User: Which surface of the target, a bacterial phosphotyrosine protein phosphatase, does this 82-residue minibinder cover?

Target sequence: MTNVLFVCSRNRWRSPTAERIYRGKAGLNVRSAGTSKVAVHPLTADDVAWSDVIILMEDKHKSRMTAAFPDGIRYKDIHVLGIPDDYRFMQPELVEELTQAIDAILFPQE

Starting binder sequence: SLERLRKLLRALINSPDPQESPEYQEVMARLAGMGRKERRREGERLVRMAKHAVAASRLSPEQKARVRRMLEQFMRDVDALQ

In silico complex, binder last:
């Protein structure tokens, strides 16, 4: 089992969409969190420790996570997708882009 | 759908003059039919997806660099649509 953590700002649209797409996928456990203290689920040190792979939506989310948990992320497999906050939860364009990008990271031989 | 992405990539990779290819012109025509905010957002999404596809591809470094330059021109063309 590979523990995958999806991170954006508020944990409302981008990271919960990624979690929903990959929920129940064989070989994966998934969580999502937000870098904002007012996120639906604010990112914790326990989330970082739990993860094998961290997938962030923007560079600013990586910067915030690194500043908050410098020791916890030191050897983590970290990816930044560069997907802006332009979409709502499960919007088809967002689902398509997330699936294409995340499949390439998690299942590179498909 | 991924059809616009595939058309854009075929034009950028295979055509000696991508902007004149039917596939490129077809993508531009589809974007021109959208509202201004929507087509810029869609153009940017296509560029992001194309960059991911190119990074994962077996194209040579020179081919990848050429496609990345053409993606910059693609966004200039999208921004030039009225």
């Amino acid at each position: 089992m590979t523990n995958v953590l999806f991170v954006c700002s508020r944990n409302r649209w981008r990271s919960p969409t990624a979690e929903r797409i990959y929920r129940g996928k064989a070989g994966l456990n998934v969580r999502s969190a937000g870098t904002s203290k007012v996120a639906v689920h604010p990112l914790t040190a326990d989330d970082v420790a739990w993860s094998d792979v961290i997938i962030l939506m923007e560079d600013k989310h990586k910067s915030r996570m690194t500043a908050a948990f410098p020791d916890g992320i030191r050897y983590k497999d970290i990816h930044v997708l560069g997907i802006p906050d332009d979409y709502r939860f499960m919007q088809p364009e967002l689902v398509e882009e997330l699936t294409q990008a995340i499949d390439a990271i998690l299942f590179p031989q498909e | 759908s991924l059809e616009r992405l595939r058309k854009l990539l075929r034009a950028l990779i295979n055509s000696p003059d991508p902007q004149e290819s039917p596939e490129y012109q077809e993508v531009m025509a589809r974007l021109a039919g959208m509202g201004r905010k929507e087509r810029r957002r869609e153009g940017e999404r296509l560029v992001r997806m194309a960059k991911h596809a190119v990074a994962a591809s077996r194209l040579s470094p020179e081919q990848k660099a050429r496609v990345r330059r053409m993606l910059e021109q693609f966004m200039r063309d999208v921004d030039a649509l009225q």

Advisor: It covers a loop running from target L81 to Y87 and the neighbouring helix, which presents E93, E96, E97, Q100 and A101. The patch is acidic, with a few nonpolar and aromatic groups among the charges. The binder meets it mainly through its third helix, with the start of its first helix alongside. All structures and binding effects here are computed, so however reasonable they look, they remain predictions and not measurements.

User: Each step is compared with the best design so far, the parent sequence. What does L5P do?

Advisor: Binder L5, in the first helix, only grazes target Q100. With proline there, predicted binding is essentially unchanged, and the parent sequence stays. P5 has no lasting target contact, while binder H52 loses its hydrogen bond to the target L81 backbone and settles against Q100. The leucine's contact seems too marginal here to be missed.

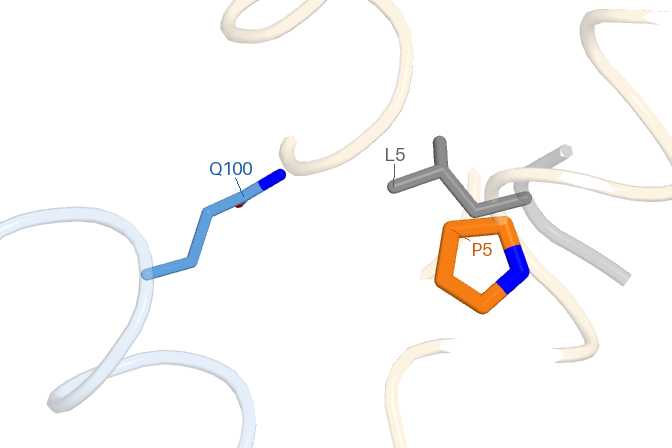
L5P near target Q100, with the old side chain in gray, the new one in orange and target residues in blue. Each close-up shows one of several predicted models, with close polar atoms joined by dashes; the text goes by what most predictions agree on, which may be fewer bonds.

User: What about R41W?

Advisor: Binder R41, in the third helix, rests against target D86 and Y87. The substitution is predicted to strengthen binding, and this variant becomes the parent sequence. W41 lies against Y87 and E93. Its broad ring may cover the tyrosine and the nonpolar stem of the glutamate well, and the arginine has no salt bridge to give up.

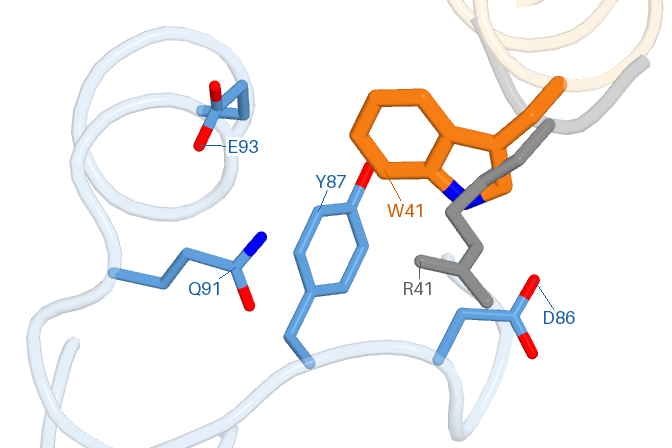
R41W beside target D86, Y87, Q91 and E93.

User: And L5P on this new parent sequence?

Advisor: Here binder L5 sits against target Q100. This time proline is predicted to weaken binding, so it is not kept. P5 again has no stable contact with the target. Proline can distort a helix in either background, so the difference may be that the leucine now has a firmer contact to lose.

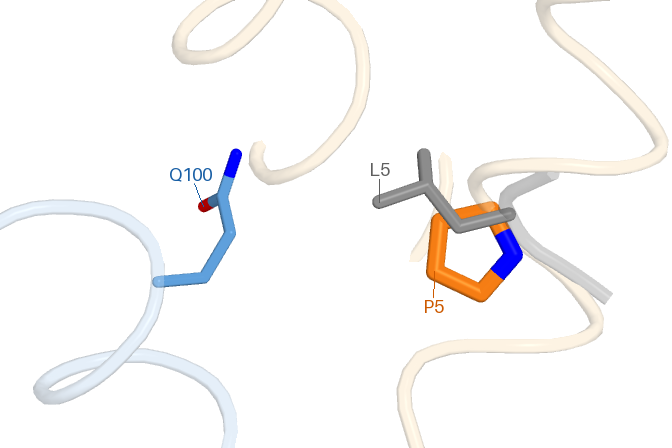
L5P beside target Q100.

User: How do S1A and R45Y fare together?

Advisor: Binder S1, at the chain's tip, brushes target E96. R45, in the third helix, lies against E93 and forms a salt bridge with E96. The pair is predicted to weaken binding greatly and is dropped. The variant cannot be placed reliably on the target, so there are no new contacts to describe. A rigid ring replacing a flexible cation among glutamates is a plausible cause, but the substitutions cannot be separated.

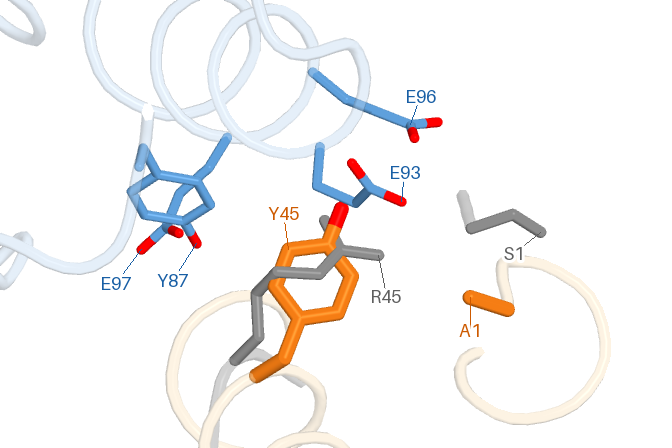
R45Y, made with S1A, near target Y87, E93, E96 and E97.

User: What happens with R45W alone?

Advisor: This replaces the same arginine, with its E93 contact and E96 salt bridge. Tryptophan is predicted to weaken binding sharply, and the parent sequence stands. Again no trustworthy bound arrangement emerges. Changing binder position 45 is therefore enough to upset the model, perhaps because so large a ring fits poorly among the target's glutamates.

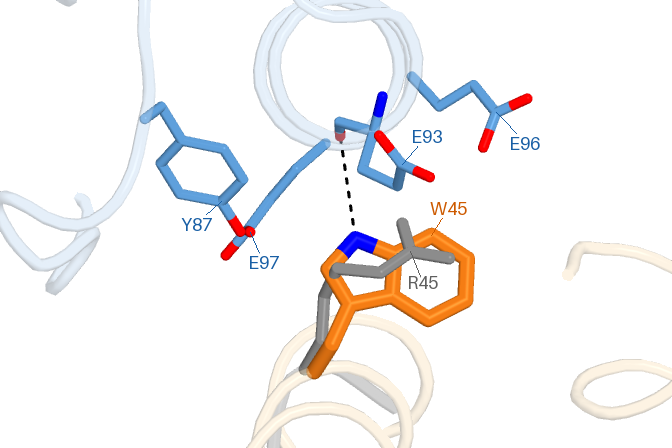
R45W near target Y87, E93, E96 and E97.

User: What does L5M change?

Advisor: It replaces the binder leucine that leans on target Q100. Predicted binding stays about level, so leucine remains. M5 also touches Q100, although binder M49 loses contact with target E97. Methionine is nonpolar, similar in size and comfortable in helices, which probably lets it do the same job.

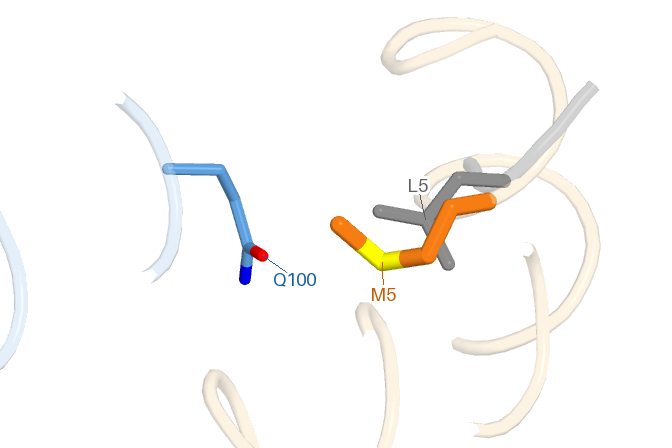
L5M beside target Q100.

User: What about E20R with H52R?

Advisor: Binder E20 lies in a loop and has no regular target contact. H52, in the third helix, hydrogen bonds to the target L81 backbone and touches L81 and A101. Together the substitutions are predicted to strengthen binding, and both enter the parent sequence.

R52 keeps the backbone bond, lies against E97 and A101, and adds a salt bridge to E97. Binder S1 also gains a backbone hydrogen bond with E96, while R20 stays clear of the target. The longer, charged side chain at 52 is the likelier contributor, but neither substitution is tested alone, and extra positive charge at 20 could also suit an acidic target.

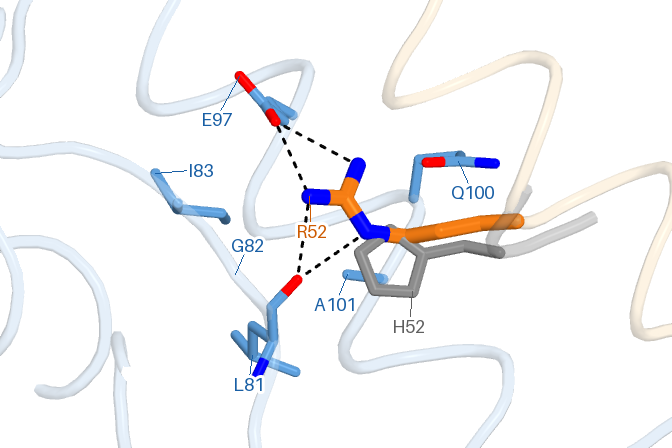
H52R among target L81, G82, I83, E97, Q100 and A101.

User: How does S1A with R48V turn out?

Advisor: Binder S1 now has that backbone bond with target E96. R48, in the third helix, rests on P84, hydrogen bonds to Y87 and forms a salt bridge with E97. The combination is predicted to weaken binding severely and is discarded. No dependable pose is found. Valine is too short and nonpolar to link the target's loop and helix as arginine does, which makes it the likelier cause, though S1A may contribute.

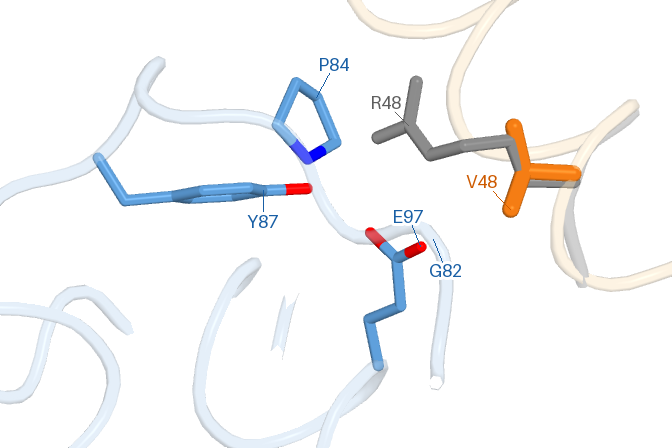
R48V, overlaid on the parent's pose, near target G82, P84, Y87 and E97.

User: And R52I?

Advisor: Binder R52 bonds to the target L81 backbone, pairs with E97 and touches A101. Isoleucine is predicted to weaken binding by a wide margin, so arginine stays. I52 retains only the A101 contact. Nonpolar packing apparently cannot make up for the lost hydrogen bond and salt bridge.

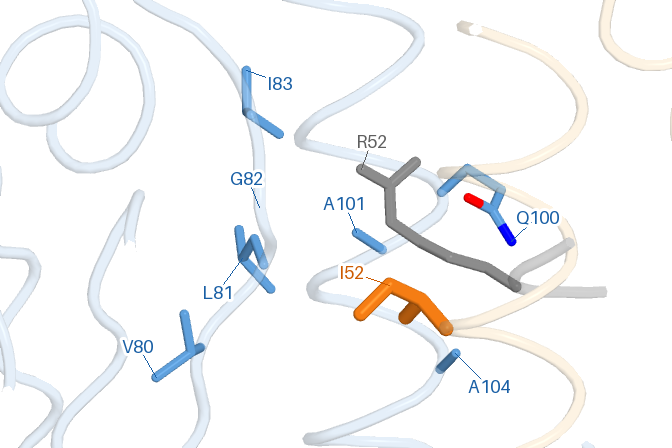
R52I near target L81, G82, I83, Q100 and A101.

User: What does R45F do?

Advisor: Binder R45 still lies against target E93 and pairs with E96. Phenylalanine is predicted to leave binding much the same, and the parent sequence is retained. F45 keeps the E93 contact without the salt bridge. Binder M49 picks up E96 and R52 picks up Q100, while S1 loses its E96 bond and L2 loses contact with Q100.

So that salt bridge is dispensable in this background. Phenylalanine may fit where the larger tyrosine and tryptophan do not, but those are tested in an earlier parent sequence, so size is only a tentative explanation.

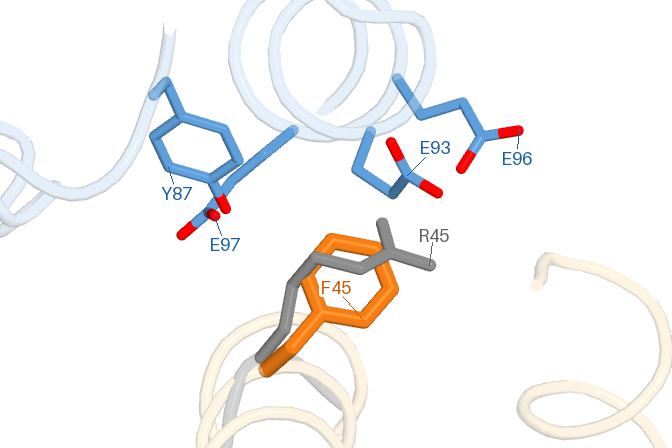
R45F near target Y87, E93, E96 and E97.

User: What about L2I together with E42K?

Advisor: Binder L2, in the first helix, makes a backbone hydrogen bond with target E96 and touches E96 and Q100. E42, in the third helix, makes no persistent contact. No appreciable change in binding is predicted, and neither is adopted. I2 keeps only the packing against E96, and K42 just skims E93. Binder W41 gains a hydrogen bond to D86, while S1 loses its bond to E96. Small gains and losses may cancel.

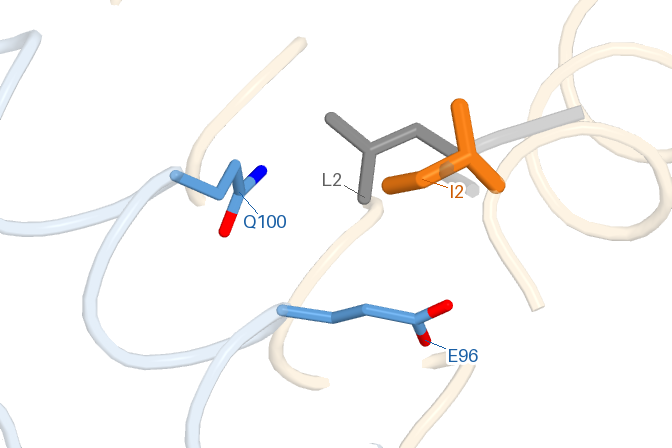
L2I beside target E96 and Q100.

User: What happens with W41R, restoring the starting residue?

Advisor: In the current parent sequence, binder W41 lies against target D86, Y87 and E93. The reversal is predicted to strengthen binding, and it is carried forward. R41 touches D86 and Y87. Binder R52 now packs against Q100 and hydrogen bonds to it, M49 gains E96, and L2 loses Q100.

Opposite substitutions are thus each favored in turn, with E20R and H52R arriving in between. Arginine at 41 may let the helix settle in a way that suits R52, but the contacts at 41 alone do not explain the switch.

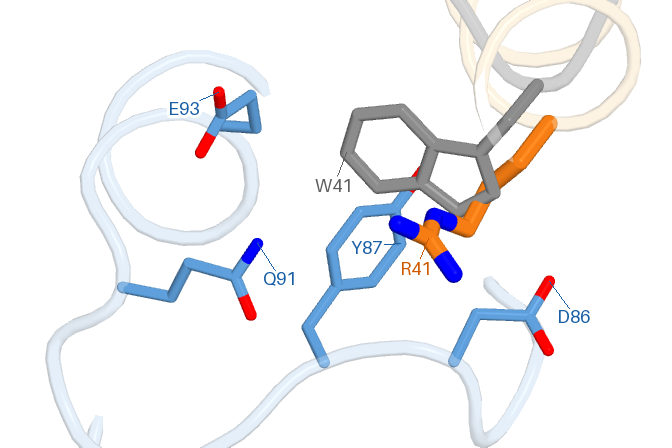
W41R beside target D86, Y87, Q91 and E93.

User: How does R48H fare?

Advisor: Binder R48 still touches target P84, bonds to Y87 and pairs with E97. Histidine is predicted to weaken binding drastically and is rejected. The model no longer settles on a credible complex. This single substitution isolates position 48: like valine, histidine is shorter than arginine, and it is mostly uncharged, so it probably cannot serve both Y87 and E97.

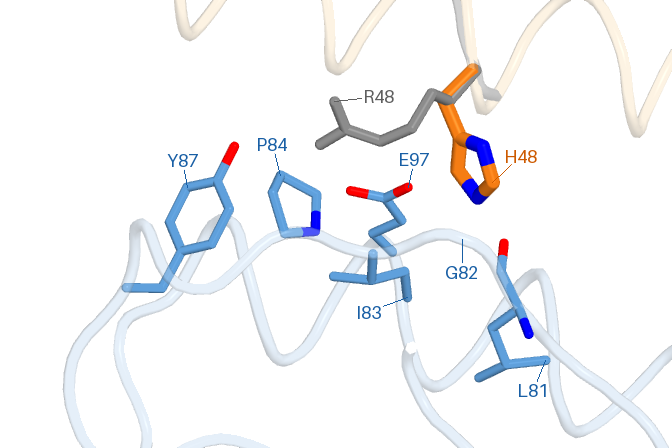
R48H, overlaid on the parent's pose, near target L81, P84, Y87 and E97.

User: What about M75R?

Advisor: Binder M75, in the fourth helix, does not engage the target. Predicted binding hardly moves, and the parent sequence stays. R75 makes no regular contact either, so its charge is probably too distant to matter.

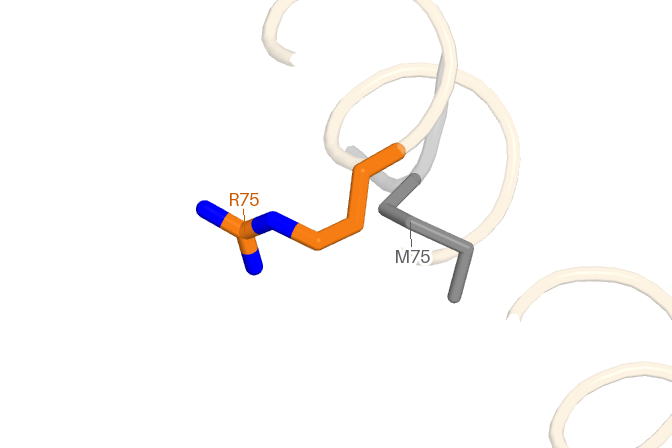
M75R, with no target residue close enough to draw.

User: And R68Y?

Advisor: Binder R68 is also in the fourth helix, away from the target. Tyrosine is predicted to have little effect on binding and is not kept. Y68 stays off the interface. Binder R52 loses its hydrogen bond to target Q100, which suggests that this particular bond is not essential.

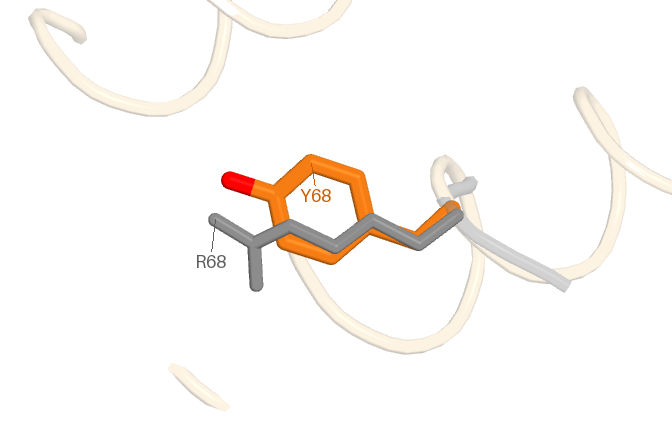
R68Y, with no target residue within drawing range.

User: What does M70Q do?

Advisor: Binder M70, another fourth-helix residue, has no sustained target contact. Binding is predicted to hold steady, leaving the parent sequence as it is. Q70 also stays apart from the target, which likely explains why added polarity makes little difference.

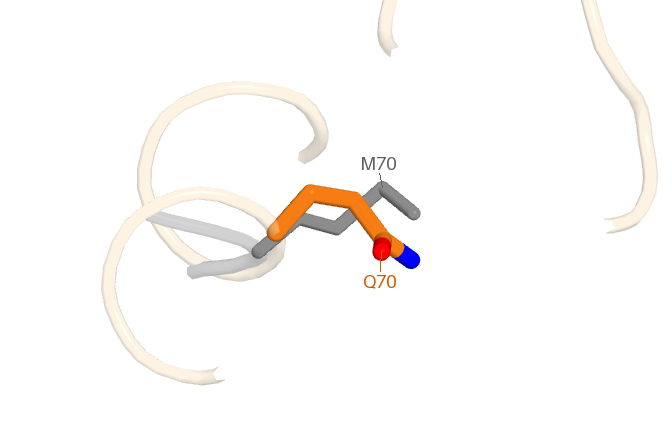
M70Q, shown without any nearby target residue.

User: What about R41E combined with R52D?

Advisor: Binder R41 rests on target D86 and Y87. R52 hydrogen bonds to the L81 backbone and Q100, pairs with E97 and touches A101. Reversing both charges is predicted to weaken binding heavily, and the variant is set aside. It has no convincing placement on the target. The new carboxylates would face D86 and E97, so repulsion is likely, though each substitution's share is unknown.

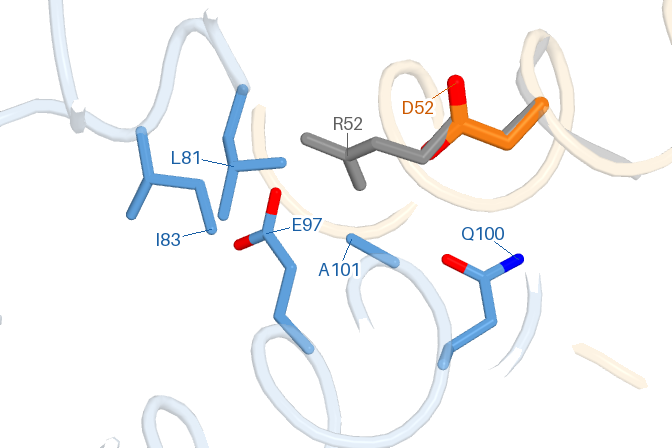
R52D, overlaid on the parent's pose, near target L81, I83, E97, Q100 and A101.

User: Which design comes out best overall?

Advisor: The one carrying E20R and H52R, with position 41 back at arginine. It is predicted to bind far more strongly than the start, and its interface is modelled with confidence.

Final binder sequence: SLERLRKLLRALINSPDPQRSPEYQEVMARLAGMGRKERRREGERLVRMAKRAVAASRLSPEQKARVRRMLEQFMRDVDALQ

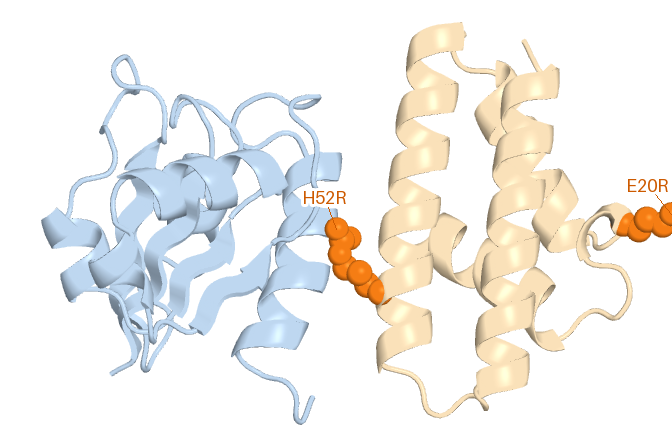
The final complex, with the target in pale blue, the binder in pale orange and side chains that differ from the start as orange spheres.

User: So what does this target want from a binder?

Advisor: The predictions favor long, positively charged hydrogen bond donors along one helix face. Arginines at binder positions 48 and 52 matter most clearly. Both pair with target E97 while reaching the loop, R48 at P84 and Y87, and R52 at the L81 backbone. Between them, M49 lies across E96, E97 and Q100, though it is never varied.

At 45, arginine pairs with target E96, and phenylalanine is tolerated. Position 41 suits a large side chain against Y87, with arginine preferred once R20 and R52 are present. At the binder's tip, S1 and L2 make backbone bonds with E96, and position 5 accepts leucine or methionine. The fourth-helix substitutions tried offer no predicted gain.

The predictions argue against shorter, uncharged residues at 48 or 52, tryptophan and possibly tyrosine at 45, proline at 5, and acidic residues placed together at 41 and 52, facing an already acidic surface.